Designing a minibinder against a SnoaL-like protein from Azoarcus

Our target, a SnoaL-like protein from Azoarcus: MSSPRIPLAPLAQPKPPTAHPTPDTSSPALPAAVRGYFAAANAQTSAGLENCFAETAVVVDEAYEYRGLEAIRIWRDECGARYQPVVEIRAVEQGSGGVAVTGEVSGTFPGSPAALRYEFSLQRGRIQRLEVRLARNG

Our starting binder: SPEQEYGDTLDAGIENAKEYLEEFEDTELLEELKEAVREAKDELEDFFKNMKVPKPTFIAEYFDERKKQLEEILEAIEEKKARLQ

Folding the sequences together gives this model.
């Protein structure tokens, strides 16, 4: 509901949903650990993340770092519980030692859907580092 | 989520403020608009600061961008007031 004091028109217009994306985490260009990450994330679970991340892995999401599997599970569980984010993979870029994924993320958050860039660094088939940022400059 | 509902309200208010900025040619109306935009910015800052839930990239960047838009509107209001005096 609107709370502004400006004598503006009613602010809470229903926002039409963005076109319904089909979740797709099975892109054949992705390493198994990365596919596993998106599958768990889209299922709103942290189960199986021990098979995707190295024990010493780091996730950087905005100003926060999540070091180690326990912190990463909490990060996924809390974000999933609050926002139910679902990622549709739009692009994959191969890089030295990893991949960058551009995904369209929809969920119960303002500005949904959002285009995010996921930069994965892998070692021995496991994610050692994941950085998440906006994919699009507004 | 409450964040989505607030964000939708905020976005509609920002768009209305931009329309009023274009339409208002009266410095008293522009001053009223400035006060309302300043209050909206303060409310946004309080809402974000007081969130007890995670602030991932799509949340933090969303609200930071809207705060910047409100600041730009405040500057544009002052510029228009100066031109009308």
């Amino acid at each position: 509901m609107s709370s502004p004091r400006i004598p503006l028109a009613p602010l809470a217009q229903p926002k039409p949903p963005t076109a319904h994306p089909t979740p797709d985490t099975s892109s054949p260009a992705l390493p198994a650990a990365v596919r596993g990450y998106f599958a768990a994330a889209n299922a709103q679970t942290s189960a199986g993340l021990e098979n995707c991340f190295a024990e010493t892995a780091v996730v950087v999401d905005e100003a926060y770092e999540y070091r180690g599997l326990e912190a990463i599970r909490i990060w996924r569980d809390e974000c999933g519980a609050r926002y139910q984010p679902v990622v549709e993979i739009r692009a994959v870029e191969q890089g030295s030692g990893g991949v960058a994924v551009t995904g369209e993320v929809s969920g119960t958050f303002p500005g949904s859907p959002a285009a995010l860039r996921y930069e994965f660094s892998l070692q021995r088939g496991r994610i050692q580092r994941l950085e998440v940022r906006l994919a699009r400059n507004g | 989520s409450p964040e989505q509902e607030y964000g939708d309200t905020l976005d509609a208010g920002i768009e209305n403020a931009k329309e009023y900025l274009e339409e208002f040619e009266d410095t008293e109306l522009l001053e009223e608009l400035k006060e309302a935009v300043r209050e909206a910015k303060d409310e946004l800052e309080d809402f974000f600061k007081n969130m007890k839930v995670p602030k991932p990239t799509f949340i933090a960047e969303y609200f930071d961008e809207r705060k910047k838009q409100l600041e730009e509107i405040l500057e544009a209001i002052e510029e228009k007031k100066a031109r009308l005096q």

The binder's third helix and the loop before it lie against target residues C79, Y83, F109 and P110, and reach D61, E62 and L134. Its first two helices also meet the target's N-terminal tail. All structures and outcomes here come from comparing computed models, with nothing measured. Swaps are always in the binder, and each variant is judged against the best design so far, the template.

1. We begin with Q4R and F58Y. Q4, in helix 1, lies along target T108 to P110; F58, in helix 3, rests on target Y83 and F109. Together the swaps produce no net change in predicted binding. R4 trades a hydrogen bond to the target's F109 backbone for one to G107, and Y58 adds target V105. We keep neither.

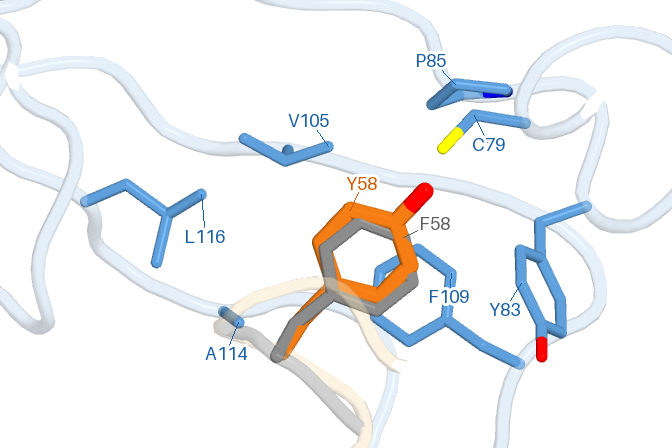
F58Y near target Y83, V105 and F109, with the old side chain gray, the new orange and target residues blue. Here and below, any dashes link polar atoms that lie close in one sampled model; the description keeps to bonds found in a majority of the models.

2. Next come E39Q, in helix 2 without steady target contact, and P56I, in the loop against target C79 and Y83. This binder is predicted to engage less tightly than the template. I56 keeps those neighbors, but the pose shifts and binder T57 loses hydrogen bonds to the target backbone. Proline's rigidity may hold the loop in register.

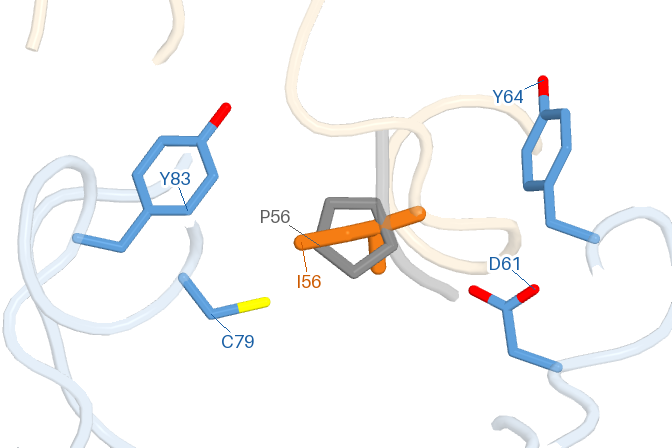
P56I beside target C79 and Y83.

3. Now F58Y returns with E3D and G13S, both in helix 1. E3 forms a salt bridge with target R82, and G13 grazes target L8. In the model, the complex forms more readily. D3 hydrogen-bonds to target Y83, Y58 reaches V105, and S13 settles on L8. Binder N16, F24 and E32 also gain tail contacts, which may explain the improvement. This becomes the template.

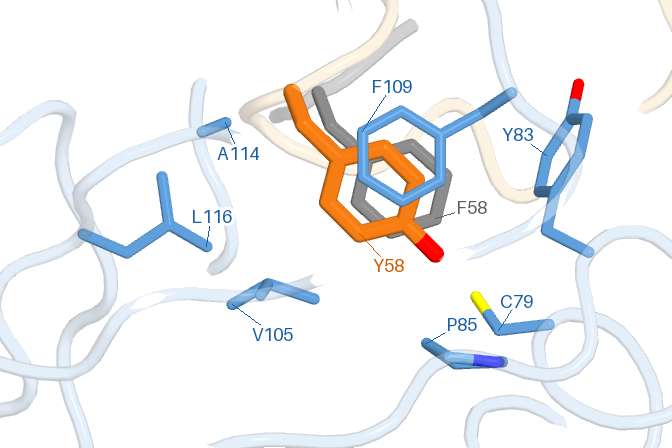
F58Y among target Y83, P85, V105 and F109.

4. Take S1L and T57Y. S1 hydrogen-bonds to the target's T108 backbone; T57, opening helix 3, bonds to target D61 and the backbones of E62 and V132. The pair produces a large predicted loss in binding. No reliable pose emerges. Leucine lacks a hydroxyl, and tyrosine probably crowds threonine's polar niche.

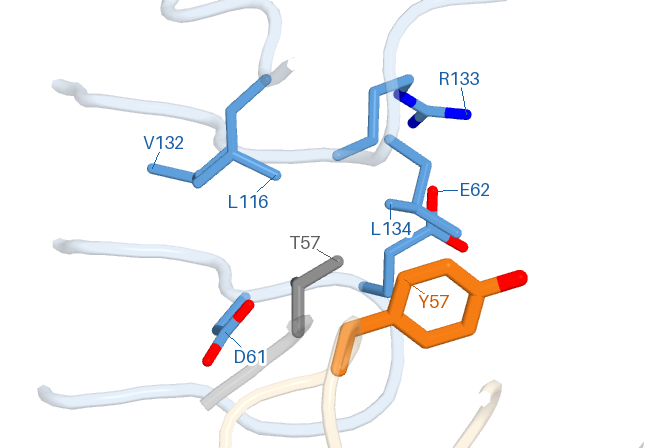
T57Y near target D61, E62 and V132.

5. Here we try T9W and P54L. T9, in helix 1, brushes target A9 and A12; loop residue P54 nestles against target Y66, W75, E78 and C79. The variant is expected to bind far less tightly. W9 rests on target A9, while L54 loses C79 and the backbone bond to R82. The loop's shape may again depend on proline.

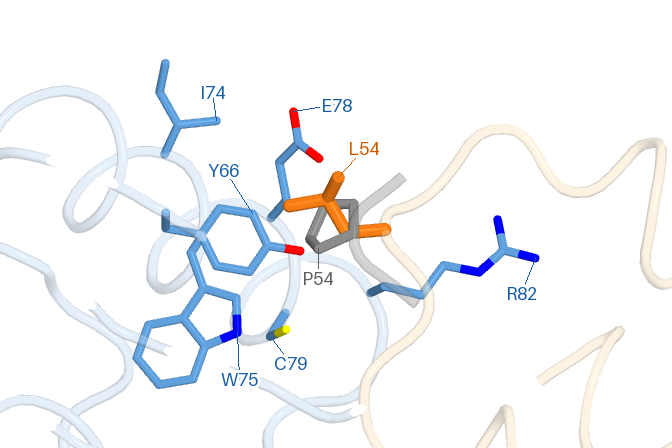
P54L beside target Y66, W75 and C79.

6. Consider Q4F and A17V in helix 1. Q4 lies along target T108 to P110, and A17 skims target L8. The modelled complex forms far less readily. Its pose is uncertain, so contacts cannot tell us why, though valine generally suits helices less well than alanine.

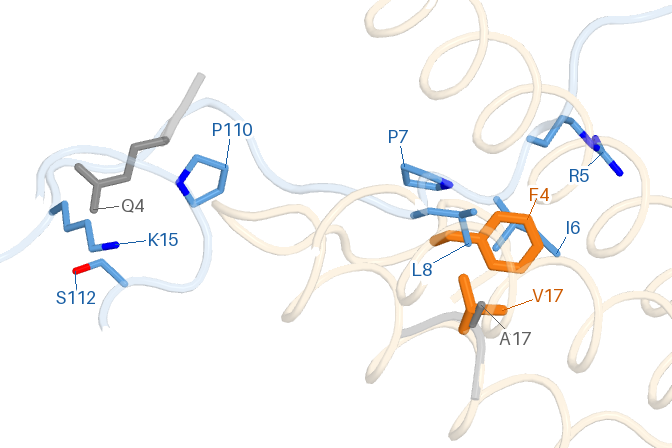
Q4F and A17V laid onto the template's pose, with target L8 and P110.

7. In helix 2 we make A40L and L44A. A40 just reaches target L8, and L44 has no lasting target contact. These swaps produce a predicted gain in binding. L40 and binder A17 now press on target L8, plausibly enclosing it in a better hydrophobic cradle, although binder Q4 loses its bond to F109. We carry both forward.

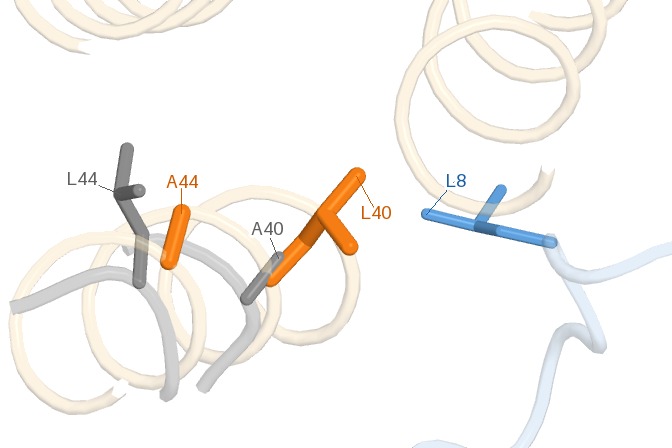
A40L and L44A with target L8.

8. Next are E32R and F63L. E32, in helix 2, touches target I6 and pairs with R5; F63, in helix 3, grazes target P110. This binder is predicted to engage far less tightly. R32 touches target S3 and I6 but loses the salt bridge, and L63 has no steady contact. Charge reversal near target R5 may hurt, even though binder E39 takes over the pairing.

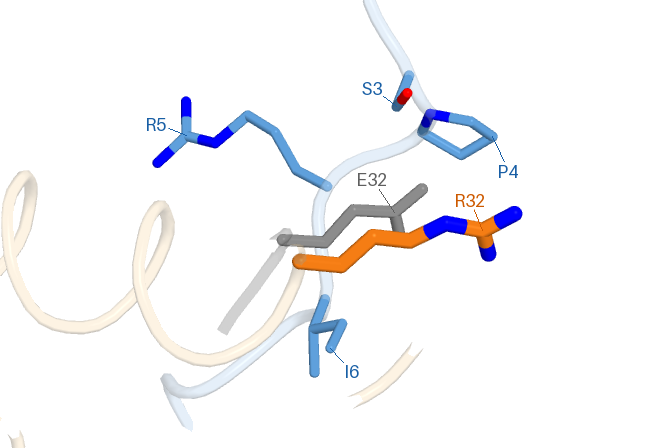
E32R near target R5 and I6.

9. Within helix 3, we try I59F and F63Y. I59 sits against target Y83 and P110, and F63 skims P110. The complex is computed to form far less readily. There is no dependable pose to inspect, but a ring at 59 may be too bulky.

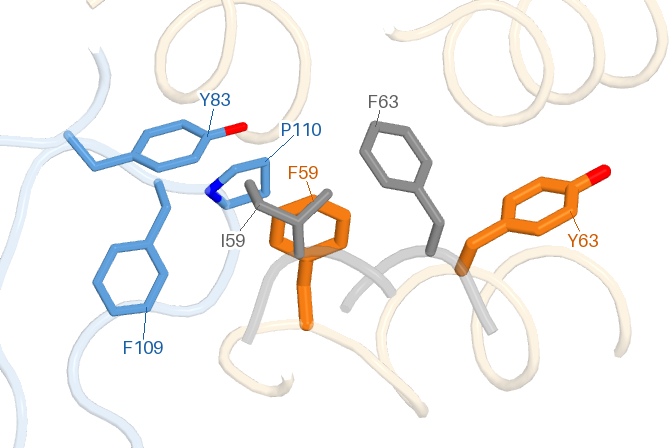
I59F and F63Y near target Y83, F109 and P110.

10. Now take S1H, N16M and V37L. S1 bonds to the target's T108 backbone and N16, in helix 1, to its L8 backbone; V37, in helix 2, brushes L8. The trio produces a loss in predicted binding. H1 bonds to the target's R82 backbone instead, M16 touches L8 and A9 without a hydrogen bond, and L37 stays peripheral. Binder S13 also loses its bond to L8, suggesting a looser hold on the tail.

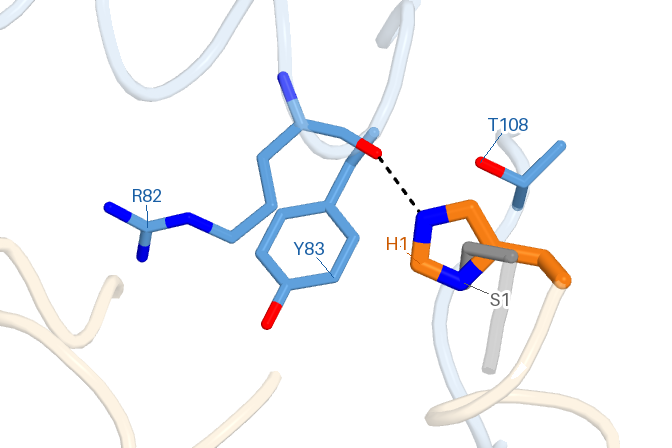
S1H among target R82, Y83 and T108.

11. S1L returns, removing the hydroxyl beside target T108, this time with Y62W in helix 3, where tyrosine covers target P110 and G111. The variant is expected to engage far less tightly. Its pose is unresolved. Both variants containing S1L end this way, which casts suspicion on that swap without isolating it.

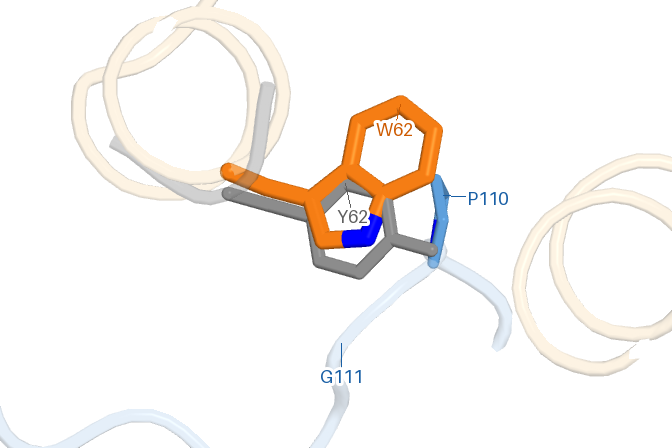
Y62W beside target P110 and G111.

12. We turn to E39I and K55L. E39 touches target P4, and loop residue K55 lightly meets target E62 and Y64. In the model, the complex forms less readily. I39 adds target M1 and L55 stays marginal, while binder S13 and V53 lose hydrogen bonds. The extra hydrophobic surface apparently does not compensate.

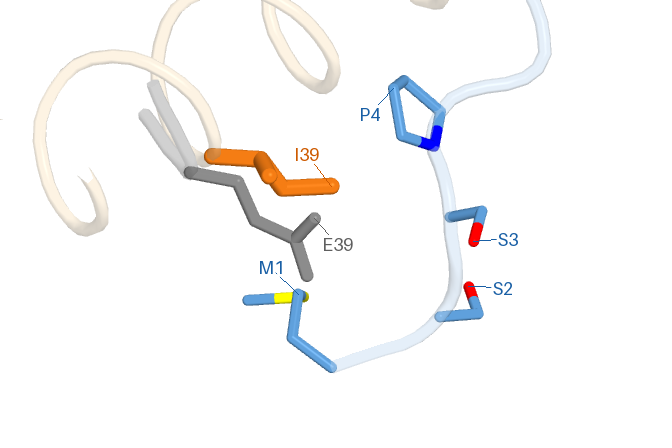
E39I near target M1 and P4.

13. Back in helix 3, we make I59V and E61S. I59 contacts target Y83 and P110; E61 touches target L134 and lies near the like-charged target E62. The pair produces a gain in predicted binding. V59 keeps Y83 and S61 keeps L134. Relief of charge repulsion is a likely reason, though valine may contribute. This is our new template.

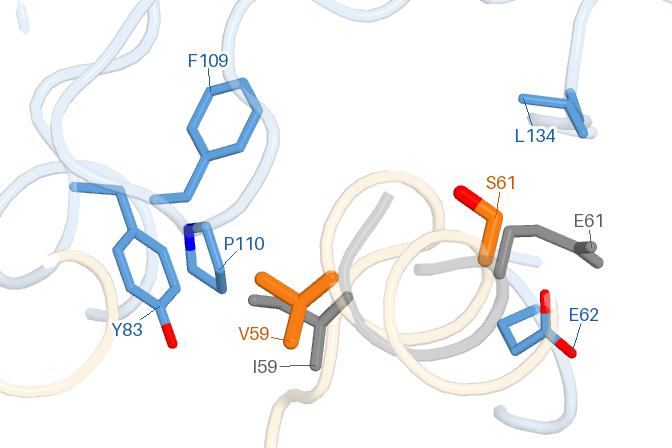
I59V and E61S with target E62, Y83 and L134.

14. Next we pair D3F with A17V. D3 hydrogen-bonds to target Y83, and A17 now rests on target L8. This binder is predicted to engage far less tightly. F3 touches target Y83, F109 and P110 but cannot make that bond, V17 loses L8, and binder S1 leaves T108. Helix 1 seems to be dislodged.

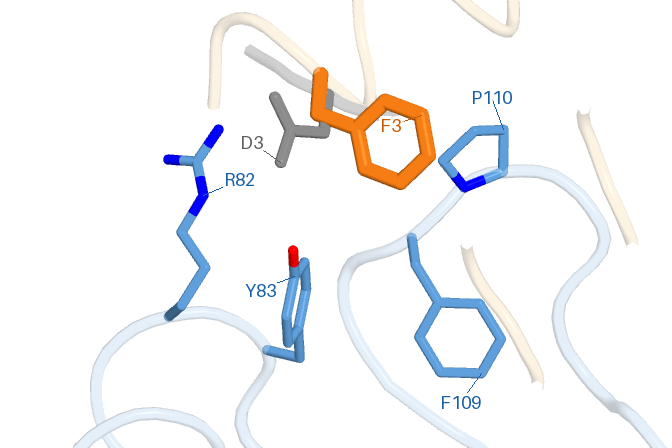
D3F among target Y83, F109 and P110.

15. Consider E39Q and T57E. E39 has no steady contact in this template, while T57 bonds to target D61, E62 and V132. The modelled complex forms far less readily. Q39 touches target P4. E57 retains only its backbone bond to D61 and brings negative charge beside target E62, probably a poor match for this acidic patch.

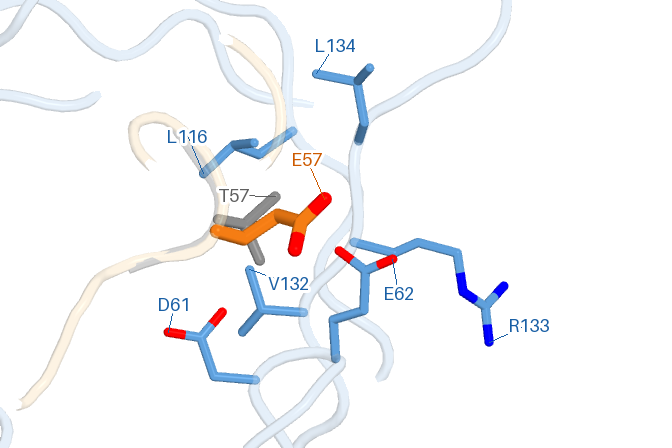
T57E near target D61, E62 and R133.

16. Now E32Q, Y58F and V59L. E32 touches target I6, V59 touches Y83, and Y58 sits among target Y83, P85, V105, F109 and L116. The swaps produce a large predicted loss in binding. Q32 adds target P4 and L59 adds P110, but F58 gives up P85, V105 and L116 while gaining C79. Tyrosine may fill this pocket better, although the first variant showed that it guarantees no gain.

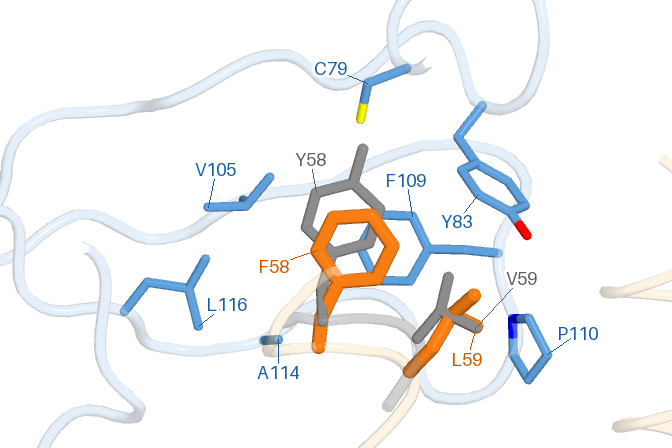
Y58F and V59L near target Y83, V105, F109 and P110.

The best design is variant 13, carrying E3D, G13S, A40L, L44A, F58Y, I59V and E61S. It has a confident modelled interface and is predicted to bind far better than the start.

Its sequence: SPDQEYGDTLDASIENAKEYLEEFEDTELLEELKEAVRELKDEAEDFFKNMKVPKPTYVASYFDERKKQLEEILEAIEEKKARLQ

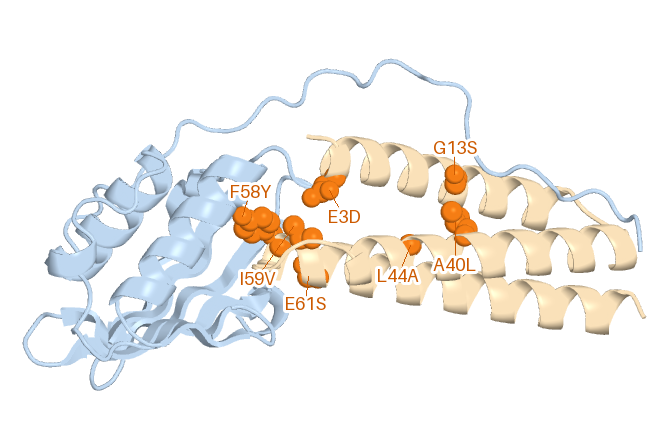
The final complex, target pale blue and binder pale orange, with side chains changed from the start as orange spheres.

So what does this target want? The swaps came in groups, so individual preferences remain inferences. The predictions favor a core of binder residues 54 to 59: prolines at 54 and 56 against the target helix around C79, threonine at 57 bonding to D61 and nearby backbone, tyrosine at 58 in the hydrophobic pocket, and a compact aliphatic residue at 59. Beside these, they favor a small neutral residue at binder position 61 and tyrosine at 62, over target P110.

They also favor holding the target's tail, with binder A17 and L40 around L8, and S13 and N16 bonding to its backbone. At the binder's tip, small polar S1 and D3 suit target T108 and Y83.

The predictions argue against negative charge near target E62, positive charge near target R5, replacing the loop prolines, and trading hydrogen-bonding side chains for hydrophobic bulk.